# Minibinder variants against a Eubacteriales histidine phosphatase family protein

The binder covered a broad surface of its target, a histidine phosphatase family protein from Eubacteriales: a helical patch of phenylalanine and alanine edged with charged residues, loops rich in glycine and serine, and a largely polar pocket. The 79-residue minibinder met this surface with its second and third helices and its C-terminal tail.

Target sequence: MQPTRLYLVRHGQTDWNLAGRLQGQTDIPLNDTGRSQAEEARQRLSGVQFDAVYSSPLSRAVETAVLVSGWPAEKVRTDERIKEIAFGDWEGKAPRTLGDDFAPFFADPAHFVPAPGGESLPALMARVSDFTAYVKQAHRGQTVLAVSHGAALHALLTAELGLDMKDYWSVGLGNCAAAELELEGERFVLKSTSGPTSANYLEKYLK

Starting binder sequence: SERMRRIKRRFSEDGEDLLRRLRRGDPMSDDEKYERFNELLSLYQEIYADARARGDFGREFEYAVELFFDIAMELNIPV

Computed backbone of the complex, before any changes:
């Protein structure tokens, strides 16, 4: 049986990324730079044949999935489980204006308290783990692309790699960075990364 | 403590250097960018833990928050 592979891609740049504004589940589209980043990621992944393409339903992720995979939009499968963290009342705000309330998001993720209408990191980790469990059963021996978001992909990697919460942000995934996971037994392990990411930091997690 | 003063100094010096280089568009590999970000993240987490333990989220801590998030913004690390 061929190995089960999952490629994770963070969506391309949006104007709110550029402006430093929290997006969460607000549906902000890719900007021109974001589209260029997705085309570059397509080139970096051109040797990979995907059996299925999944995306967050947010338009920035869907358009990235179309551009990276070369698949028509109607064949991209949207999945709510890989939608970005909801920031609730903090959506649209710059993190530095939120002070102590937002500081734990990076500084102490284990104790992060979401805004009203926002999502906890444990709730995010639970739903992204439901997605990886689904992929492990539905796509055995297949290669899958999943396009998602910064907090969601870090949650997925934290859960799959068994990271302590203090290391939640240690796998730096820039816009259109890709992580290649391979199923070994019942767990996905990190095999490689490409694009704007910290390859040196990730070495300690590569097996 | 002397250890915490060294951590804060390293954070500010390394952080300000990185931010300046990013804003100028200096050539820097993705590996260096994110490696330096991860080093600053570790220092930031220690500064936060100290601020929390002391109950002191005053101007010195606000500086650390602002510097860290300015760097994260330049690297497009937040969501």
């Amino acid at each position: 049986m061929q190995p089960t592979r999952l490629y994770l891609v963070r969506h391309g740049q949006t104007d709110w990324n550029l402006a430093g504004r929290l997006q969460g589940q607000t549906d902000i589209p890719l900007n021109d730079t974001g589209r260029s980043q997705a085309e570059e990621a397509r080139q970096r992944l051109s040797g990979v044949q995907f059996d299925a393409v999944y995306s967050s339903p947010l338009s920035r992720a869907v358009e990235t999935a179309v551009l990276v995979s070369g698949w028509p939009a109607e064949k991209v499968r949207t999945d709510e489980r890989i939608k970005e963290i909801a920031f609730g009342d903090w959506e649209g705000k710059a993190p530095r204006t939120l002070g102590d309330d937002f500081a734990p998001f990076f500084a102490d993720p284990a104790h992060f308290v979401p805004a009203p209408g926002g999502e906890s990191l444990p709730a995010l980790m639970a739903r992204v783990s439901d997605f990886t469990a689904y992929v492990k059963q539905a796509h055995r021996g297949q290669t899958v692309l999943a396009v998602s978001h910064g907090a969601a992909l870090h949650a997925l990697l934290t859960a799959e790699l068994g990271l302590d919460m203090k290391d939640y942000w240690s796998v730096g995934l820039g816009n259109c960075a890709a992580a290649e996971l391979e199923l070994e037994g019942e767990r996905f392990v990190l095999k490689s990364t490409s694009g704007p990411t910290s390859a040196n930091y990730l070495e300690k997690y590569l097996k | 403590s002397e250890r915490m003063r060294r951590i804060k100094r390293r954070f500010s010096e390394d952080g300000e250097d990185l931010l300046r280089r990013l804003r100028r568009g200096d050539p820097m590999s993705d590996d260096e960018k994110y490696e330096r970000f991860n080093e600053l993240l570790s220092l930031y987490q220690e500064i936060y833990a100290d601020a929390r333990a002391r109950g002191d989220f005053g101007r010195e801590f606000e500086y650390a928050v602002e510097l860290f998030f300015d760097i994260a913004m330049e690297l497009n690390i937040p969501v």

All structures and outcomes were computed rather than measured, with each effect judged by comparing predicted interfaces. Each candidate was built from, and compared with, the working design, meaning the best so far. Every replacement was in the binder. Residues named below from 30 to 79 are the binder's, and all others are the target's.

## Candidate 1

Gln45→Tyr and Asn76→Thr greatly reduced predicted binding. On the second helix, Gln45 had hydrogen-bonded to the backbone of target Phe106 and Lys166, and tyrosine kept only the Lys166 bond. In the tail, threonine lost contact with target Asn17. Either loss may have mattered.

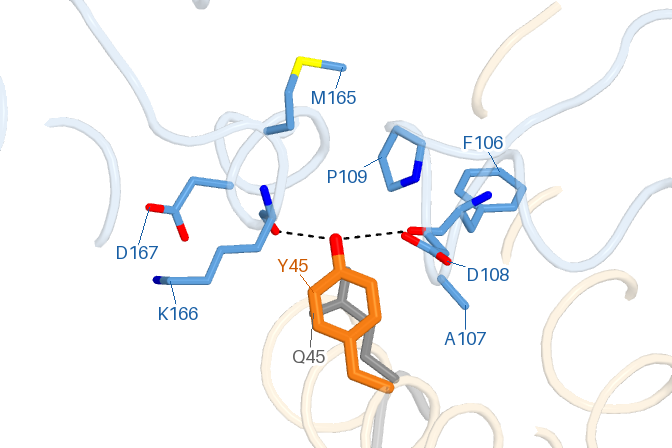
Gln45→Tyr near target Phe106, Ala107 and Lys166, with the old side chain gray, the new one orange and target residues blue. Throughout, dashed lines are the polar contacts of just the one model drawn; the text counts only contacts that most of the models share.

## Candidate 2

With Tyr48→Arg, Phe68→Leu and Phe69→Tyr, predicted binding fell sharply. Tyr48 had lain against target Ala103, Pro104, Ala107 and Asp108, whereas arginine paired with Asp100 instead. On the third helix, Leu68 lost target Phe106, while Tyr69 kept its packing and added hydrogen bonds. The new polar contacts apparently could not make up for the lost aromatic packing.

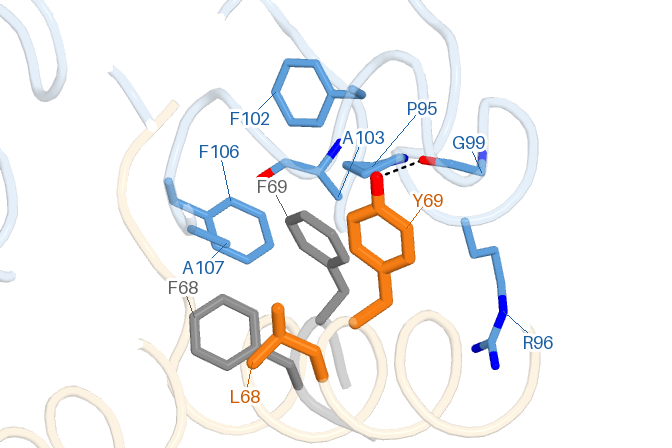
Phe69→Tyr and Phe68→Leu beside target Pro95, Phe102 and Phe106.

## Candidate 3

Tyr34→Phe and Asn76→Glu improved predicted binding, and both entered the working design. Without its hydroxyl, the ring at 34 on the second helix still covered target Gly172, Pro196, Thr197 and Ser198. Glu76 kept the backbone bond to target Arg10 and exchanged hydrogen bonds with Asn17 and Asn175 for one with Gln13. The contacts did not show which replacement helped.

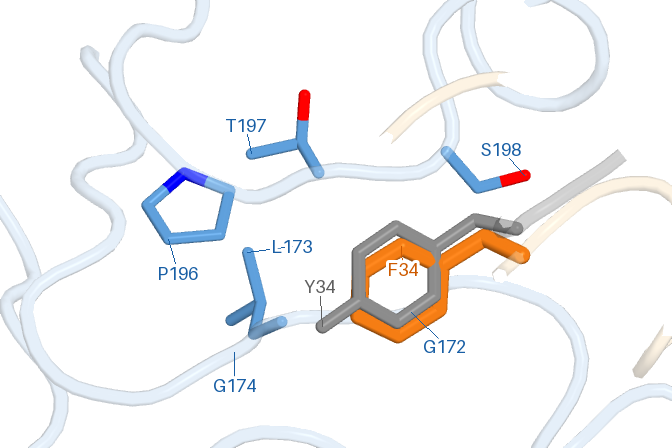
Tyr34→Phe against target Gly172, Pro196, Thr197 and Ser198.

## Candidate 4

Combining Glu35→Asp, Gln45→Tyr and Glu76→Met reduced predicted binding. The shorter Asp35 bonded to target Ser198 in place of Asn200, and Tyr45 lost both of glutamine's bonds to the target backbone. Methionine touched target Gln13 and Leu18 but gave up the Gln13 hydrogen bond. The net loss of polar contacts was a plausible cause.

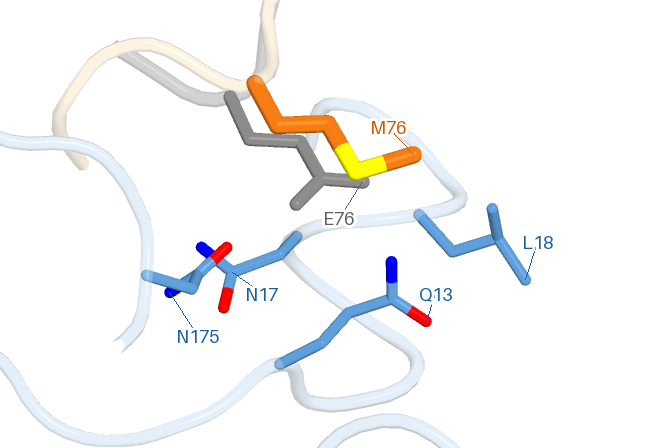
Glu76→Met near target Gln13, Asn17 and Leu18.

## Candidate 5

Glu76→Gln and Ile77→Val left predicted binding essentially unchanged, and neither was kept. Glutamine preserved the hydrogen bond to target Gln13, and the smaller valine still reached Phe106 and Trp169. This suggested that position 76 did not need a negative charge.

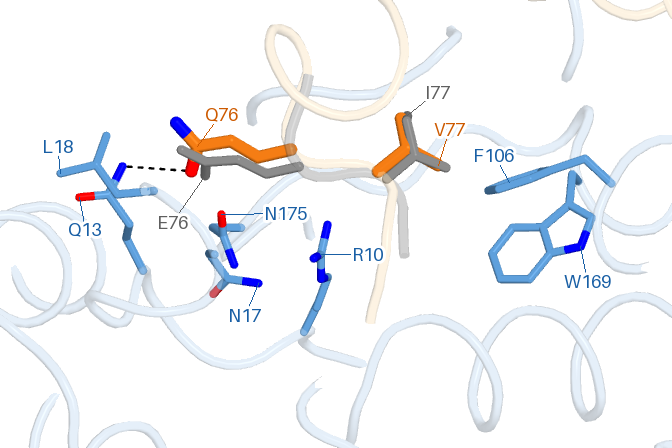
Glu76→Gln and Ile77→Val with target Gln13, Phe106 and Trp169.

## Candidate 6

After Asp30→Val and Phe61→Arg, predicted binding was reduced. Valine rested on target Pro196 as aspartate had. On the third helix, arginine traded the ring's contact with target Ala103 for a salt bridge to Asp100. That may have been a poor exchange, although a cost from valine could not be excluded.

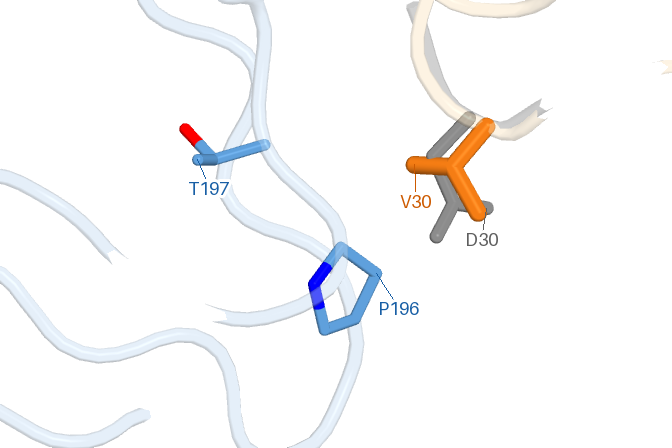
Asp30→Val beside target Pro196 and Thr197.

## Candidate 7

Tyr48→Trp, Phe61→Ile and Asp70→Tyr together reduced predicted binding. Tryptophan covered the same target residues as Tyr48, but Ile61 made no consistent contact, and Tyr70 merely leaned on target Arg96, where aspartate had formed a salt bridge. The latter two changes seemed the likelier causes.

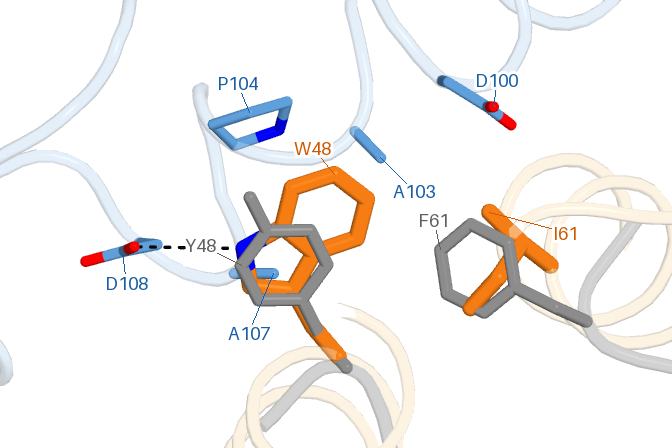
Tyr48→Trp and Phe61→Ile near target Ala103, Pro104 and Ala107.

## Candidate 8

Pairing Phe34→Leu with Arg52→His brought a large reduction in predicted binding. Leucine retained target Thr197 and Ser198 but lost Gly172 and Pro196. Histidine, shorter than arginine and usually neutral, lost the second helix's salt bridge to target Asp108. Both changes could have contributed.

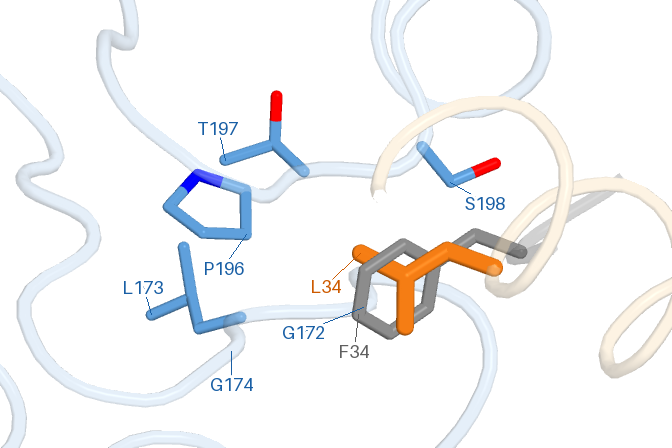
Phe34→Leu with target Gly172, Pro196, Thr197 and Ser198.

## Candidate 9

Phe34→Ala, made alone, greatly reduced predicted binding. Of the target loop residues that the ring had covered, alanine reached only Ser198, and contacts elsewhere lapsed, including that of binder Asn38 with target Ser170. This isolated position 34 as important, probably because a broad ring could span the neighboring loops and a methyl group could not.

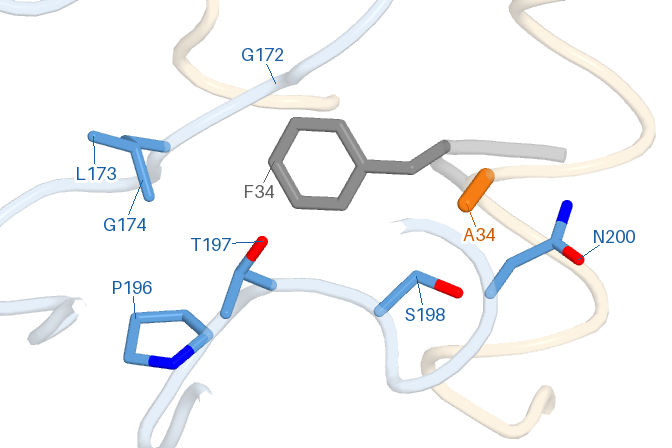
Phe34→Ala near target Gly172, Pro196 and Ser198.

## Candidate 10

The candidate carrying Phe34→His and Tyr48→Ile showed much reduced predicted binding. Histidine left the ring's former partners and hydrogen-bonded to the backbone of target Ser170 and Val171, while Ile48 retained only Ala107. The binder also shifted on the target, consistent with the two large rings having helped to seat it.

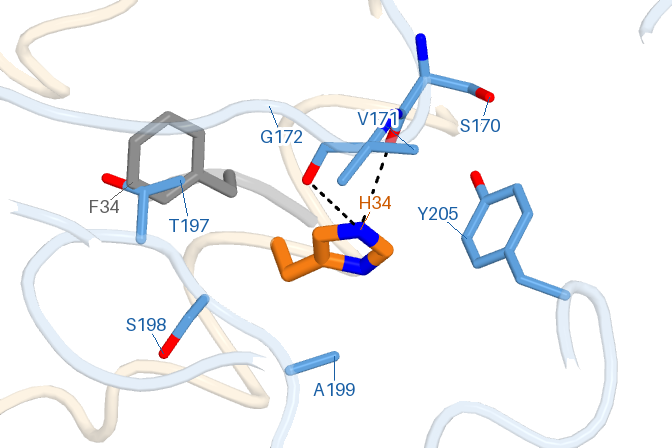
Phe34→His among target Ser170, Val171 and Ala199.

## Candidate 11

Tyr44→Lys, Phe69→Tyr and Asp70→Pro reduced predicted binding severely. Previously, Tyr44 and Phe69 had packed around target Phe106, and Asp70 had paired with Arg96. The variant could not be placed reliably on the target, so its contacts were unknown. Proline may have disturbed the third helix, since it lacks the backbone amide hydrogen that helices rely on.

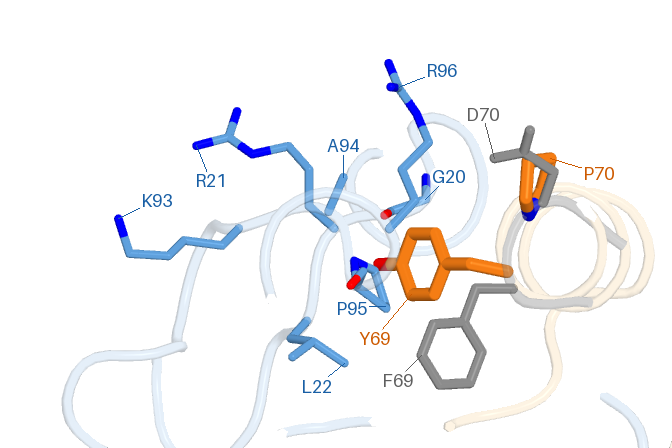
Phe69→Tyr and Asp70→Pro, overlaid on the working design's pose, near target Pro95 and Arg96.

## Candidate 12

The single replacement Val79→Asn improved predicted binding and was carried forward. At the binder's C-terminus, valine had touched target Phe87 and bonded through its backbone to Gln23. Asparagine hydrogen-bonded to the backbone of target Arg21 and Gln23 and lay against Leu22, while its own backbone engaged Arg10. An amide probably suited this pocket because it could satisfy backbone groups that valine's side chain could not.

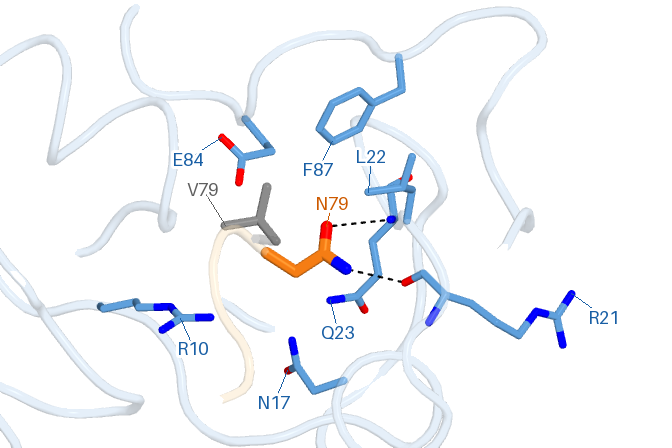
Val79→Asn with target Arg10, Arg21, Leu22 and Gln23.

## Candidate 13

With Asp31→Glu and Arg52→Lys, predicted binding stayed about level, so the working design stood. Glu31 hydrogen-bonded to target Asn200 instead of the Ala199 backbone, and lysine maintained the salt bridge to Asp108. Both replacements conserved charge, which may explain the tolerance.

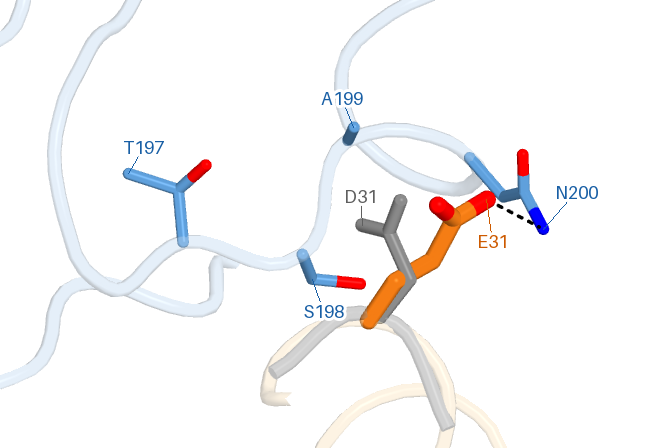
Asp31→Glu beside target Ala199 and Asn200.

## Candidate 14

Phe37→Trp, Arg52→Lys and Val65→Ser improved predicted binding, and all three joined the working design. On the second helix, tryptophan kept the contact with target Phe106 and added a hydrogen bond to the Trp169 backbone, which phenylalanine's ring cannot donate. Lys52 still paired with target Asp108, and position 65 remained at the fringe of the interface. Trp37 was the most plausible source of the gain, but it was not tested alone.

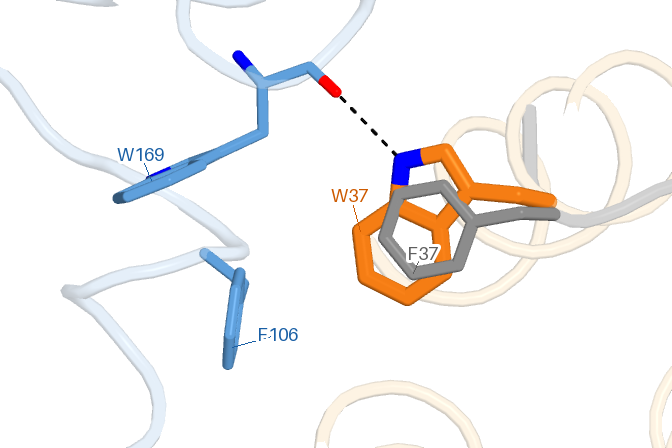
Phe37→Trp with target Phe106 and Trp169.

## Candidate 15

Phe34→Tyr made no appreciable difference to predicted binding and was not adopted. The ring still covered target Gly172, Thr197 and Ser198, and tyrosine added a bond to the Gly174 backbone. The ring therefore appeared to matter more than the presence or absence of a hydroxyl.

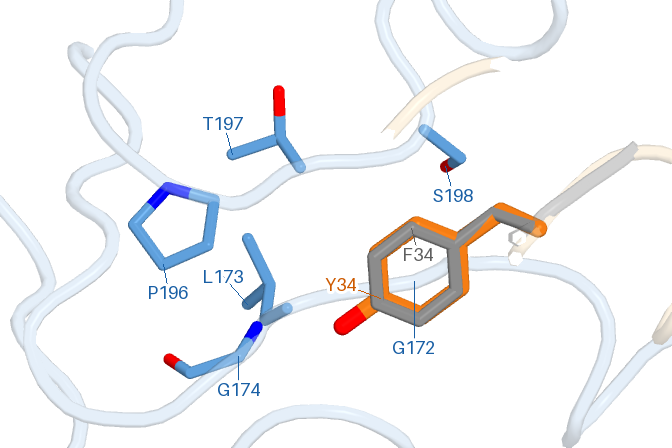
Phe34→Tyr near target Gly172, Gly174, Thr197 and Ser198.

## Candidate 16

Asn38→Met and Glu76→Asn left predicted binding about the same, and neither was retained. Methionine stayed against target Ser170 but lost the hydrogen bond to its backbone. Asn76 bonded to target Arg10, Asn17 and Asn175 in place of Gln13. These changes were either minor or offset each other.

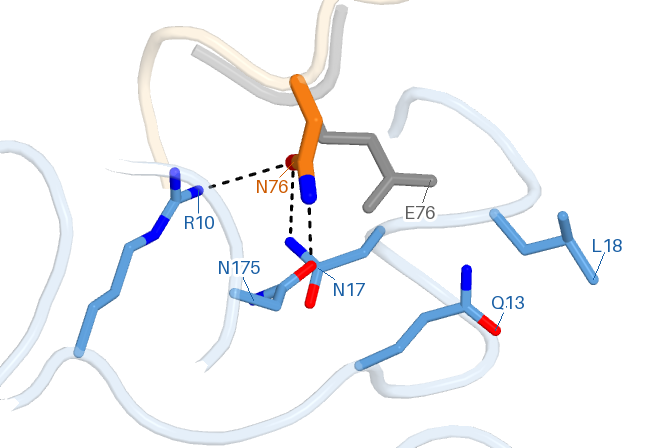
Glu76→Asn among target Arg10, Gln13, Asn17 and Asn175.

## Candidate 17

When Glu76→Asn was made alone, predicted binding was effectively unchanged, and Glu76 stayed. Asparagine kept the backbone bond to target Arg10 and bonded to Asn175 rather than Gln13. This implied that Met38 had been roughly neutral too. Since reversing either replacement from candidate 3 had little effect in this later background, that earlier gain remained unexplained.

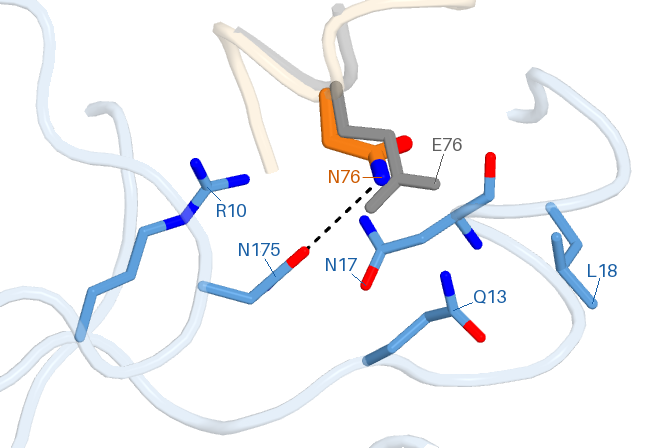
Glu76→Asn beside target Gln13, Asn17 and Asn175.

## Candidate 18

Together, Tyr44→Ile, Gln45→Tyr and Asn79→Gln greatly reduced predicted binding. Ile44 still touched target Ala107, and Gln79 reproduced asparagine's contacts, but Tyr45 lost the bonds to the backbone of target Phe106 and Lys166. Binder Leu41 also lost contact with Phe106. Every candidate containing Tyr45 fared worse, which cast suspicion on it, although it never appeared alone.

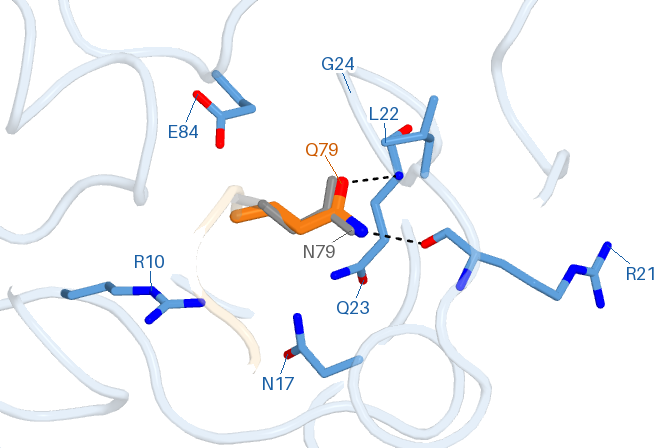
Asn79→Gln with target Arg10, Arg21, Leu22 and Gln23.

## The final design

Candidate 14 was the best overall, with predicted binding greatly improved over the start. It carried Tyr34→Phe, Phe37→Trp, Arg52→Lys, Val65→Ser, Asn76→Glu and Val79→Asn, and its interface was modelled with confidence.

Final binder sequence: SERMRRIKRRFSEDGEDLLRRLRRGDPMSDDEKFERWNELLSLYQEIYADAKARGDFGREFEYASELFFDIAMELEIPN

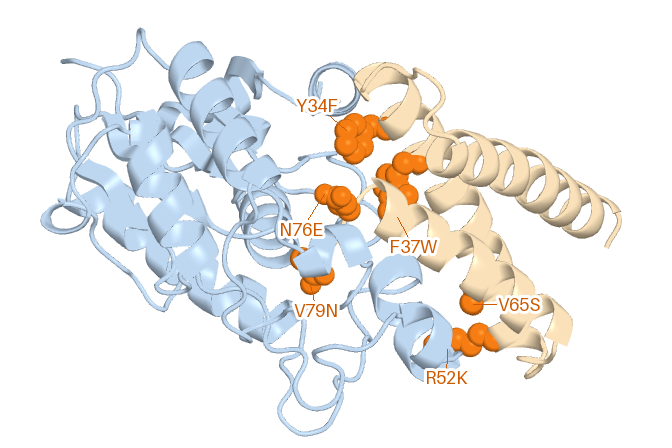
The final complex, with the target pale blue, the binder pale orange and side chains that differ from the start as orange spheres.

## What this target wants from a binder

The predictions most clearly favored phenylalanine or tyrosine at binder position 34, across the target's Gly172 and Thr197 loops, and asparagine over valine at 79, bonding to the backbone of target Arg21 and Gln23. Single replacements supported both preferences.

Less directly, combined replacements favored Trp37 and Gln45 as partners for the target backbone, and aromatic side chains at 48, 61 and 68 over the target's Ala103 to Ala107 patch, where binder Tyr44 and Phe69 also packed. They also favored arginine or lysine at 52 opposite target Asp108, and aspartate at 70 opposite target Arg96. Position 76 accepted glutamate, glutamine or asparagine.

The predictions argued against shrinking the side chain at 34 and, more tentatively, against tyrosine at 45, proline in the third helix, and trading aromatic packing for a salt bridge to target Asp100.